# An antibody Fv against very short patch repair endonuclease

The surface covered by the starting antibody Fv on bacterial very short patch repair endonuclease comprised a lysine-rich loop, a neighbouring helix bearing acidic and hydrophobic side chains, and an outlying basic patch.

Target sequence: MDRLSPERRSWLMSRIRGANTKPEIQVRSLLHRMGYRFRLHRRDLPGTPDIVLPGRRVVVFVHGCFWHGHACKRTKMPKSREDYWLEKIEGNRRRDARKRKELRELGWKVVIVWECEIKRSERLARRMRATLGE

Starting Fv: VH: QVQLQQSGPELVKPGASVKISCKASGYSSKYVYMSWVKQRPGEGPEWIGRIIPYFGSTSSTGKFKDKATLTADKSSNTAYIHLSSLTSEDSAVYFCARGDALIDMDYWGQGTTLTVSS VL: DIQMTQSPASLSASVGEAVTITCRLSENVDNLLAWYQQKQGKSPQLLVYRASELKEGVPSRFSGSGSGTQFSLKINSLQPEDFGTYYCQHDDDDPLTFGGGTKLEIK

Here is the predicted structure of the unmutated complex.
């Protein structure tokens, strides 16, 4: 039984080859398998969220743990140029906060999925169900 | 040499809140992890969570999500744990411990005894 | 959460003997396991990280080994200052958890 549209199957196959969008593809694939309807990259929304669920008025960002300063065990700060990397990450965190505020003011619920959460897909699925409802 | 000095013992009533501090010195790196650990008498340590003081980002055990809030003031090199809605089950020694992504709990504070008593 | 089982829960040994403490985990953590020593009334002190790396200043009579789900701490030629409680702790995914401890008494 084919549960993917031809358009979505083609998109999925191209992203599997793409490598550096892998976390986004994995989260999109998980949500699709769970039965959620979503759109990708709504151009009319601040920050161009990775995943948009319009019927639930939810946006999902998939964040890399290093670049967004996540306090998990899976990040490792480069030993050289610490101040440079800290400032870069701090800038990303400020931008993240601003985009979340803009989206909430527009009436959207903002959900963050961290790269490190994808490894435990069953745990992530439970969090998504609890957060998004069914 | 790394030193972690915690605030003194606390005796509080059930339902109250408490804030325990951990002042760090003896290192120059800005990117460190500060963990908090609970240990009740006769029991082993229990990890509560960690904060990256530079960013203020935290990770914690779900059990403590509504019990403990981790904060930090990077300008004073001080980390804090705020414990709320205290019960007798919260009576324990609370430790702070510094580390990084490689070793979470390399250096430990002296501990702060919290007693919740009616 | 990763469950950790230490054995034995307690043991007694004489100065100069060797002892081995084991730690079994419910999940594979590769080499991300640490060992701590805690003396009564004191904070834990790191002995071993990444299964087998001694922290600077720890005597060479301590050694750690293992990977995956089974780990050991060995103390060769016990000294009077080695008594106390020993804990394993996994350093993999959050939440971090500790073993139940092994109380070591010197005869």
């Amino acid at each position: 039984m084919d549960r993917l549209s031809p358009e979505r199957r083609s998109w999925l196959m191209s992203r599997i080859r793409g490598a550096n969008t892998k976390p986004e593809i994995q989260v999109r694939s998980l949500l699709h398998r769970m039965g959620y309807r979503f759109r990708l990259h709504r151009r009319d929304l601040p920050g161009t969220p990775d995943i948009v669920l319009p019927g639930r008025r939810v946006v999902v960002f998939v964040h890399g743990c290093f670049w967004h300063g996540h306090a998990c065990k899976r990040t490792k700060m480069p030993k050289s140029r610490e101040d440079y990397w800290l400032e870069k990450i701090e800038g990303n965190r400020r931008r993240d906060a601003r985009k979340r505020k803009e989206l909430r003011e527009l009436g959207w619920k903002v959900v963050i999925v961290w790269e490190c959460e994808i490894k435990r897909s069953e745990r992530l699925a439970r969090r998504m169900r609890a957060t998004l409802g069914e | 040499q790394v030193q972690l000095q915690q605030s003194g013992p606390e005796l509080v009533k059930p339902g109250a809140s408490v804030k325990i501090s951990c002042k760090a010195s003896g290192y120059s790196s800005k990117y460190v992890y500060m963990s908090w650990v609970k240990q009740r008498p006769g029991e082993g340590p229990e990890w509560i969570g960690r904060i990256i003081p530079y960013f203020g980002s935290t990770s914690s055990t779900g059990k403590f999500k509504d019990k403990a809030t981790l904060t930090a003031d990077k300008s004073s090199n001080t980390a804090y744990i705020h414990l709320s809605s205290l019960t007798s089950e919260d009576s324990a020694v609370y430790f702070c411990a510094r580390g990084d992504a490689l070793i979470d709990m390399d250096y430990w504070g002296q501990g702060t005894t919290l007693t919740v008593s009616s | 959460d990763i469950q950790m089982t230490q054995s034995p829960a307690s043991l007694s040994a004489s100065v100069g003997e060797a002892v081995t403490i084991t730690c079994r985990l419910s999940e594979n953590v590769d080499n991300l396991l640490a060992w701590y020593q805690q003396k009564q009334g004191k904070s834990p002190q790191l002995l071993v990280y990444r299964a087998s790396e001694l922290k600077e200043g720890v005597p060479s009579r301590f050694s750690g080994s293992g990977s995956g789900t089974q780990f050991s701490l060995k103390i060769n030629s016990l000294q009077p200052e080695d008594f106390g409680t020993y804990y394993c702790q996994h350093d993999d995914d959050d939440p971090l958890t500790f073993g139940g401890g092994t109380k070591l008494e010197i005869k």

All structures and binding changes described here were computed, not measured in the laboratory. Binder residues carry H: or L: for the heavy or light chain and are numbered sequentially along each; unprefixed residues are the target's. Each candidate was compared with the parent sequence, the best design up to that point.

## The heavy chain along the target loop

Alanine in place of H:Tyr31, with tryptophan in place of H:Leu102, yielded a binder predicted to grip more firmly. The tyrosine had rested on Met77 and Leu86, whereas alanine met Met77 and Glu82. Position 102 exchanged a glancing contact with Lys73 for one with Lys76, and H:Tyr33 gained a hydrogen bond to the Thr75 backbone. The loop may have seated better, though neither mutation could be credited alone. Both were carried forward.

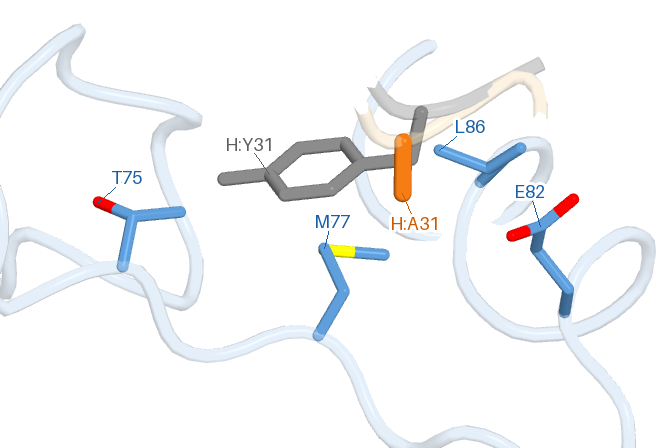
Alanine in place of H:Tyr31 near Met77, Glu82 and Leu86, with the old side chain gray, the new orange and target residues blue. Only one of the repeated predictions is pictured each time, with dashes for its possible hydrogen bonds; a bond that most other predictions lack is treated as absent in the text.

With histidine in place of H:Tyr33, predicted binding stayed about level. Tyrosine had hydrogen-bonded to the backbone of Cys72 and Thr75, which histidine only brushed. Those bonds apparently counted for little, and the parent sequence was retained.

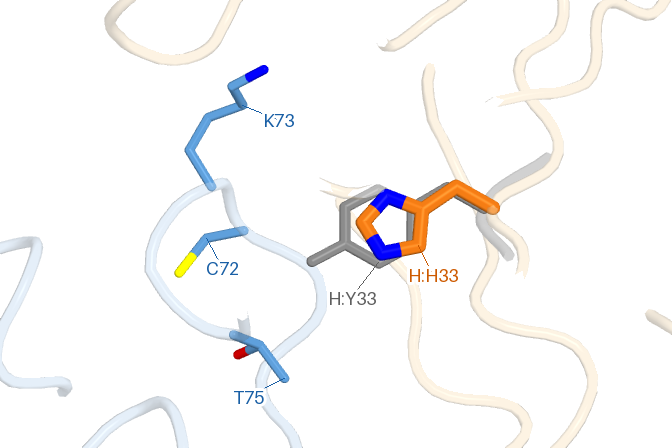
Histidine in place of H:Tyr33, with Cys72, Lys73 and Thr75.

The expected effect of glycine in place of H:Ala101 was strongly beneficial. Alanine had leaned on Lys76; glycine instead formed backbone hydrogen bonds with Lys73 and Lys76. H:Ala31 reached Pro78 and H:Ile52 reached Met77, although salt bridges to Asp83 and Glu90 were lost. Removing the methyl group probably let the main chain settle closer to the target loop. This candidate became the parent sequence.

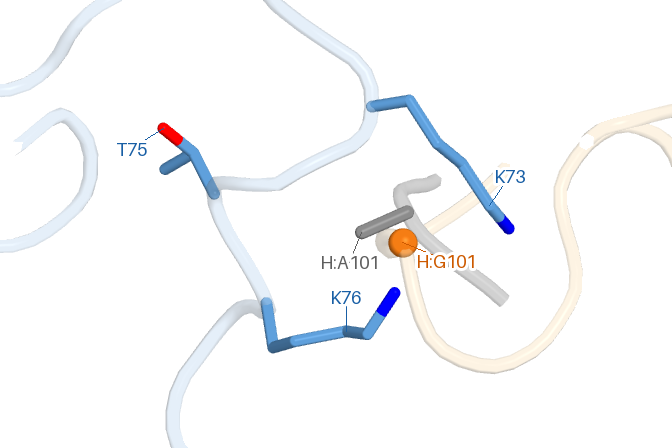
Glycine in place of H:Ala101, with Lys73, Thr75 and Lys76.

Given tyrosine in place of H:Arg50, the model expected greatly diminished binding. Arginine had lain against Ala71 and Cys72 and hydrogen-bonded to the Ala71 backbone, an arrangement a rigid ring may be unable to copy. The candidate could not be placed reliably and was dropped.

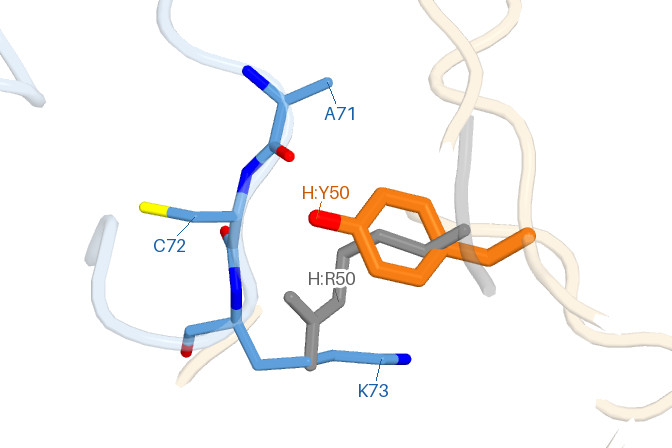
Tyrosine in place of H:Arg50, with Ala71, Cys72 and Lys73.

## The helix and the adjoining loop

Arginine in place of H:Ser29, glutamine in place of H:Phe55 and glutamate in place of H:Trp102 gave a binder predicted to hold far less firmly. The new charges formed salt bridges, H:Arg29 with Glu82 and H:Glu102 with Lys79. However, phenylalanine had covered Gly69, Leu86, Ile89, Glu90 and Arg93, and glutamine reached only Arg93. Hydrogen bonds from H:Asp100 and position 102 to the Met77 backbone also disappeared. Exposed ion pairs seemed a poor exchange for this close fit, and none of the mutations was kept.

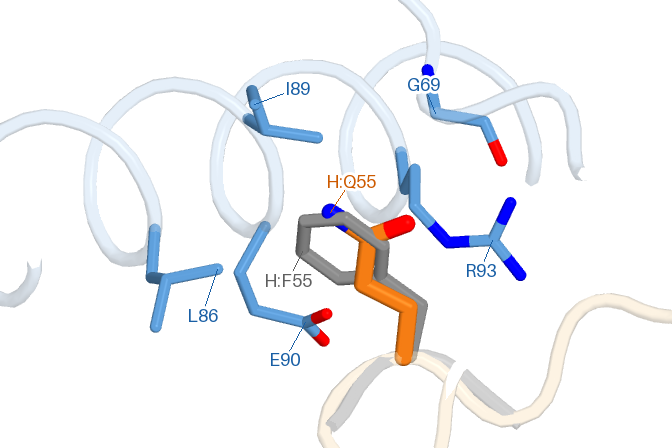
Glutamine in place of H:Phe55, with Gly69, Leu86, Ile89, Glu90 and Arg93.

Predicted binding held roughly steady with arginine in place of H:Trp102 and tyrosine in place of L:Asp92. Like tryptophan, arginine lay along Lys76 and Lys79 and bonded to the Met77 backbone, despite sharing the lysines' charge. Reach may therefore have mattered more than charge. Either residue at L:92 merely skimmed Lys73. The parent sequence stood.

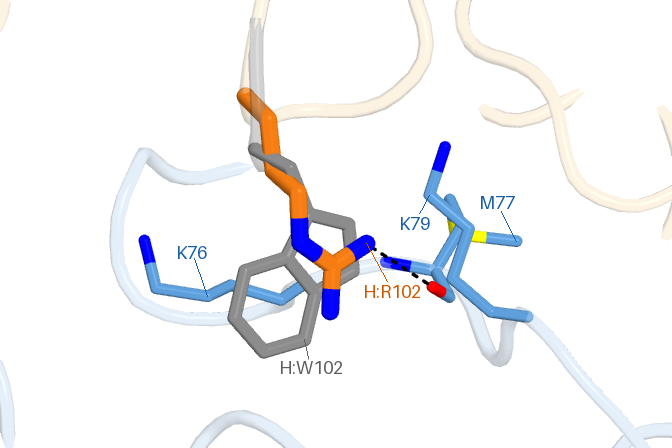
Arginine in place of H:Trp102, with Lys76, Met77 and Lys79.

Alanine in place of H:Val32, valine in place of H:Tyr33 and glutamine in place of H:Phe55 were together predicted to be highly detrimental. The first two positions had made only faint contact with the loop, making the loss of the phenylalanine ring a plausible cause. No dependable pose was available to support this, and the candidate was discarded.

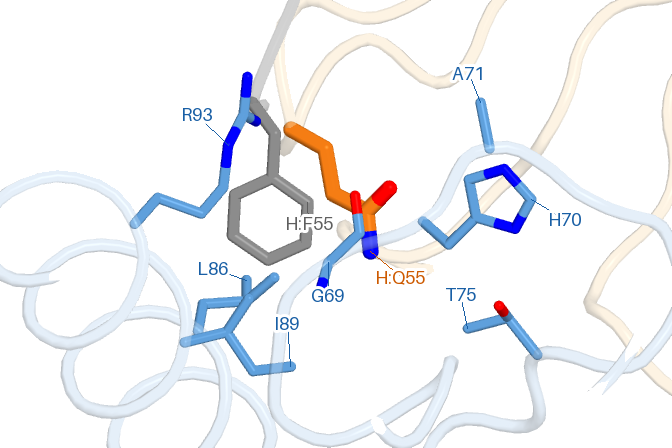
Glutamine in place of H:Phe55, with Gly69, Leu86, Ile89 and Arg93.

Given asparagine in place of both H:Ser29 and H:Phe55, and glutamine in place of H:Ser57, much weaker binding was expected. The serines had hydrogen-bonded to Glu82 and the Gly69 backbone, respectively. Larger amides may have fitted those sites poorly, while asparagine offered little to the hydrophobic patch beneath position 55. The pose was uncertain, and the parent sequence remained.

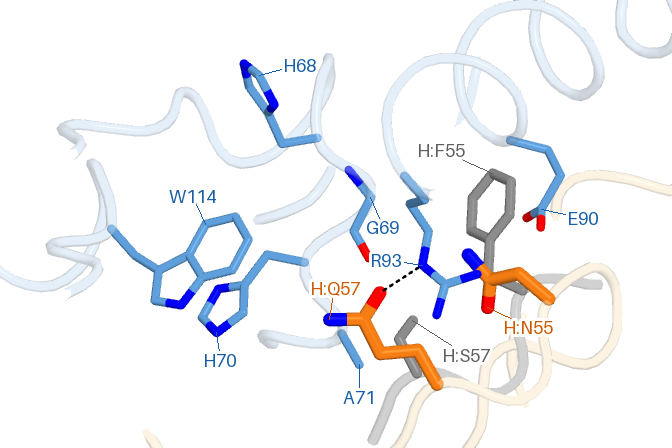
Asparagine in place of H:Phe55 and glutamine in place of H:Ser57, with Gly69, Ala71, Glu90 and Arg93.

Glycine in place of H:Asp100, with leucine in place of H:Gly101, produced a far looser predicted grip. Position 100 lost its packing and main-chain hydrogen bond with Met77. Leucine packed on Met77 but lacked glycine's bonds to Lys73 and Lys76, and H:Trp102 lost its bond to Met77. The result was consistent with a side chain at 101 obstructing backbone contact, although the mutations were not separated. Both were rejected.

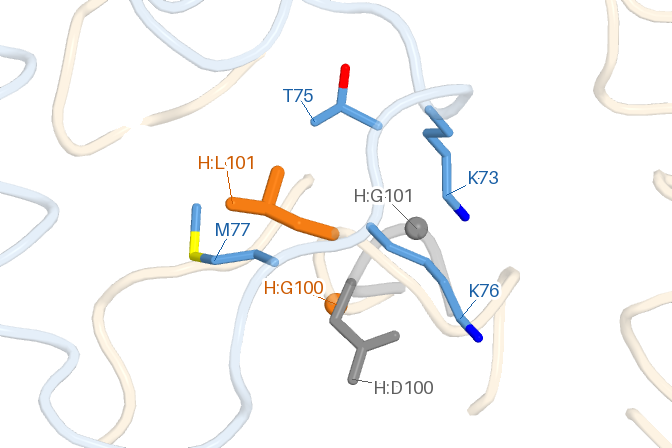
Glycine in place of H:Asp100 and leucine in place of H:Gly101, with Lys73, Lys76 and Met77.

Computed binding fell sharply with leucine in place of H:Tyr54, tryptophan in place of H:Gly101 and alanine in place of H:Trp102. The tyrosine had packed on Leu86 and hydrogen-bonded to Glu87, a bond leucine cannot supply. Moving the bulk from 102 to 101 probably crowded the loop while uncovering Lys76 and Lys79. The model settled on no clear arrangement, and the candidate was set aside.

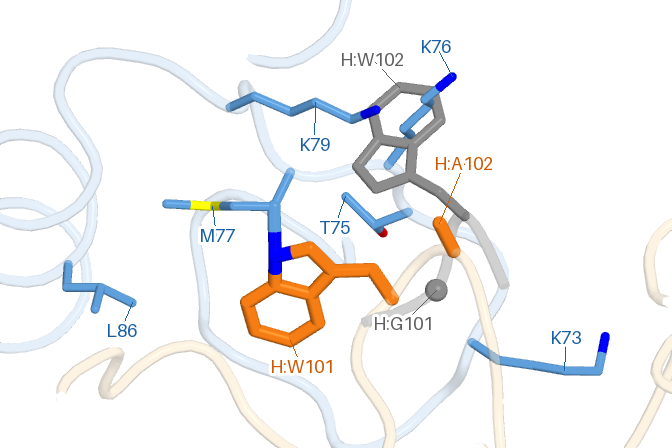
Tryptophan in place of H:Gly101 and alanine in place of H:Trp102, with Lys73, Lys76, Met77 and Lys79.

The modelled effect of glycine in place of H:Ala31, proline in place of H:Ile52 and serine in place of H:Tyr54 was severely unfavorable. The original side chains had together covered Ala71, Met77, Pro78, Glu82 and Leu86. All three replacements offered less nonpolar surface, and proline may also have distorted the backbone. With no trustworthy pose, the causes remained unresolved. The parent sequence was unchanged.

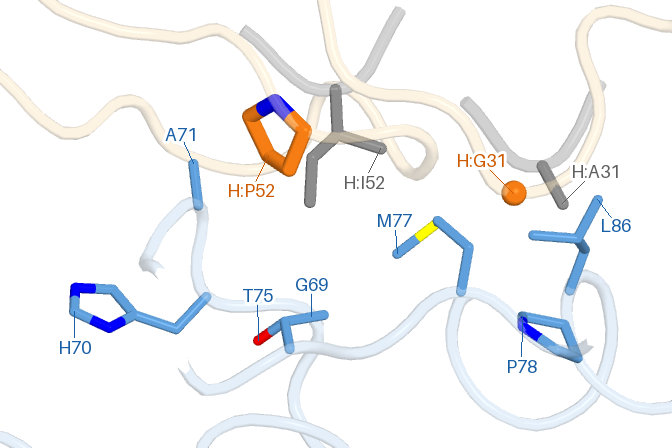
Glycine in place of H:Ala31 and proline in place of H:Ile52, overlaid on the parent pose, with Ala71, Met77, Pro78 and Leu86.

## Heavy- and light-chain contacts around the basic residues

Given serine in place of L:Asp93, the model expected essentially unaltered binding. Aspartate had only grazed Lys119 and Arg120, and serine similarly grazed Lys73 and Arg120. The charge at this edge appeared dispensable, and the mutation was not adopted.

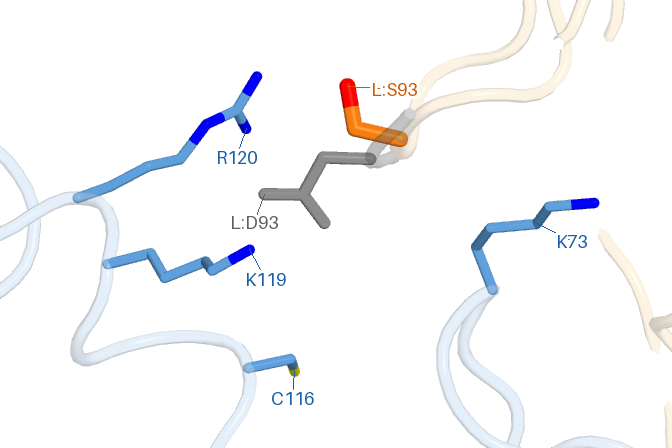
Serine in place of L:Asp93, with Lys73, Lys119 and Arg120.

Tryptophan in place of H:Ser57 yielded a binder predicted to grip much less firmly. The serine had hydrogen-bonded to the Gly69 backbone, where an indole ring probably lacked room. No convincing complex emerged, and serine was retained.

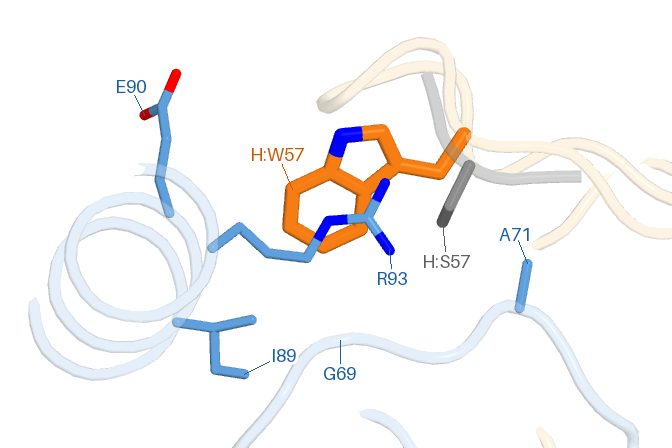
Tryptophan in place of H:Ser57, with Gly69, Ala71 and Arg93.

Predicted binding rose with histidine in place of H:Tyr33, aspartate in place of L:Leu32 and phenylalanine in place of L:Leu96. Where tyrosine had by now made only slight contact, histidine bonded to the Thr75 backbone and packed on Met77. Phenylalanine met Lys73, which leucine had not steadily reached, plausibly shielding the lysine's hydrocarbon stem. Neither residue at L:32 made lasting contact. Histidine alone had been neutral in an earlier parent, so the gain may have depended on its context. All three entered the parent sequence.

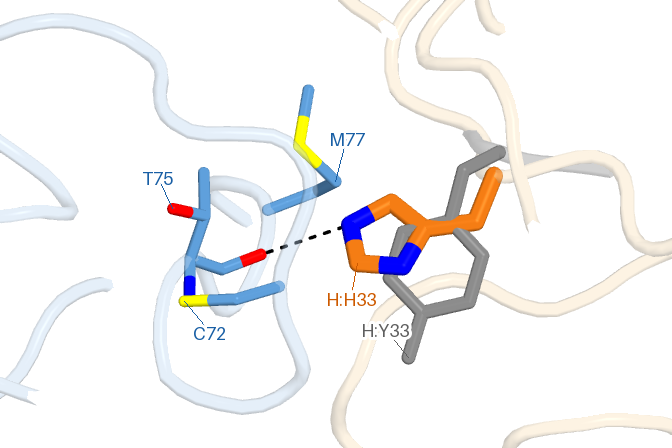
Histidine in place of H:Tyr33, with Cys72, Thr75 and Met77.

The expected effect on affinity of tryptophan in place of H:Asp104 and glutamate in place of L:Asp93 was detrimental. Glutamate preserved the salt bridge to Arg120 that L:Asp93 made in this parent. Tryptophan packed on Cys72 and Lys73 but gave up the salt bridge to Lys73, and L:Phe96 lost contact with that lysine. Disruption around Lys73 was the likelier explanation. Neither mutation was kept.

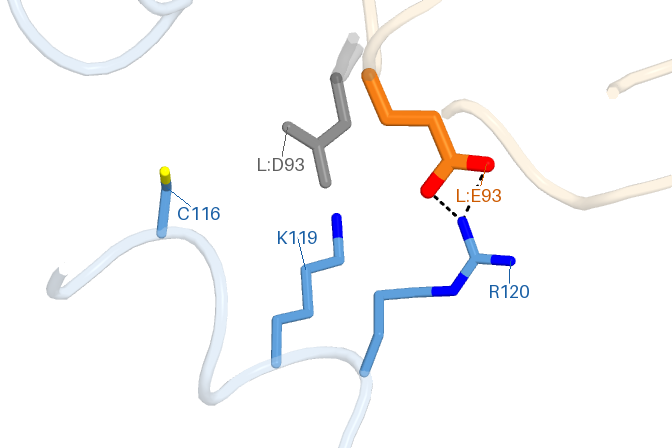
Glutamate in place of L:Asp93, with Cys116, Lys119 and Arg120.

Given isoleucine in place of H:Ser29 and asparagine in place of H:His33, markedly poorer binding was predicted. Isoleucine lacked the hydroxyl that had bonded to Glu82, and asparagine may have been too short to engage Thr75 and Met77 as histidine had. The model offered no secure pose, and the candidate was abandoned.

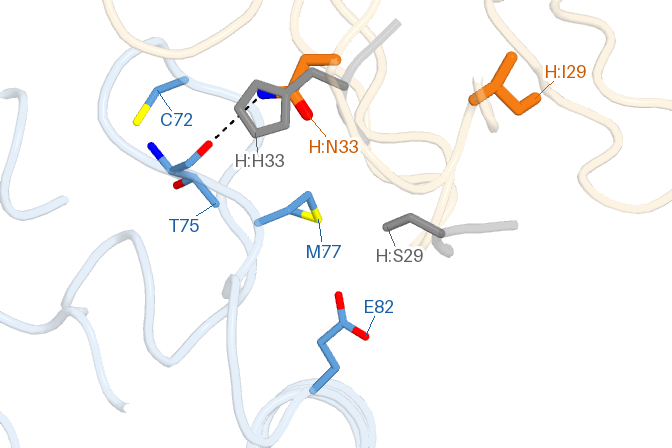
Isoleucine in place of H:Ser29 and asparagine in place of H:His33, with Thr75, Met77 and Glu82.

Glutamine in place of H:Trp102 loosened the predicted grip. It kept contact with Lys79 but lost both the Lys76 packing and the Met77 backbone bond, and H:Asp100 also left Met77. Together with the earlier variants, this suggested that only a large side chain spanned the loop. Tryptophan was retained.

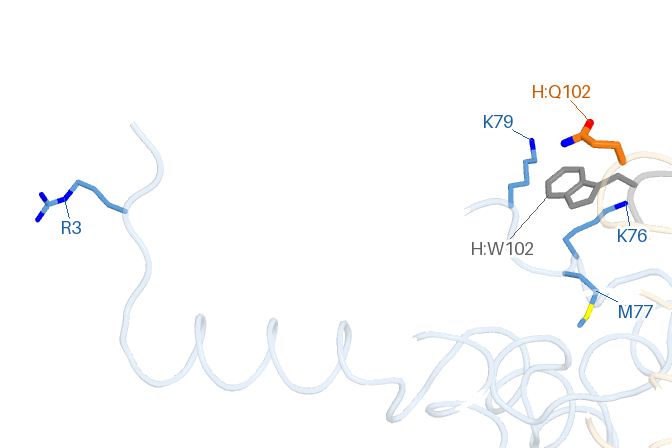
Glutamine in place of H:Trp102, with Lys76, Met77 and Lys79.

## The interface as a whole

The best design carried H:Ala31, H:His33, H:Gly101, H:Trp102, L:Asp32 and L:Phe96. Its interface was confidently modelled, and it was predicted to bind far better than the starting Fv.

Final Fv: VH: QVQLQQSGPELVKPGASVKISCKASGYSSKAVHMSWVKQRPGEGPEWIGRIIPYFGSTSSTGKFKDKATLTADKSSNTAYIHLSSLTSEDSAVYFCARGDGWIDMDYWGQGTTLTVSS VL: DIQMTQSPASLSASVGEAVTITCRLSENVDNDLAWYQQKQGKSPQLLVYRASELKEGVPSRFSGSGSGTQFSLKINSLQPEDFGTYYCQHDDDDPFTFGGGTKLEIK

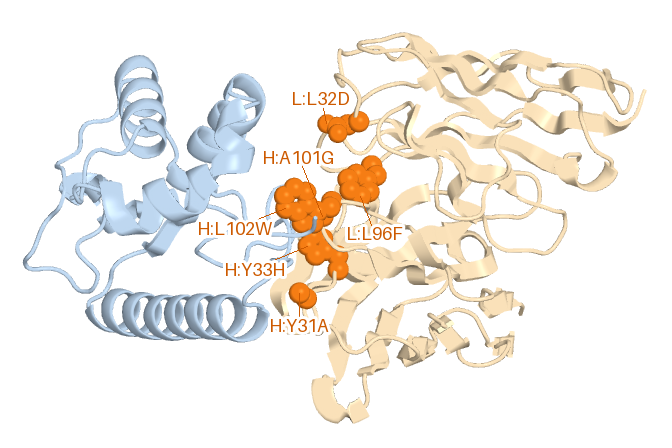
The final complex, with the target pale blue, the binder pale orange and side chains differing from the start as orange spheres.

The predictions favored a close fit to the target loop from Gly69 to Lys79. Single mutations gave the clearest support: glycine at H:101 for backbone bonding, tryptophan at H:102 across Lys76 and Lys79, arginine at H:50 against Ala71, and a small serine at H:57 beside Gly69. Combined mutations pointed less directly to phenylalanine at H:55 over Leu86 and Ile89, serine at H:29 for Glu82, and aspartate at H:104 with phenylalanine at L:96 around Lys73. H:Ala31, H:His33, H:Ile52 and H:Asp100 completed the packing on Met77, while L:92 and L:93 appeared tolerant. The predictions argued against side chains at H:101, bulk at H:57, shorter polar residues at H:55 or H:102, and trading close packing and backbone bonds for exposed salt bridges.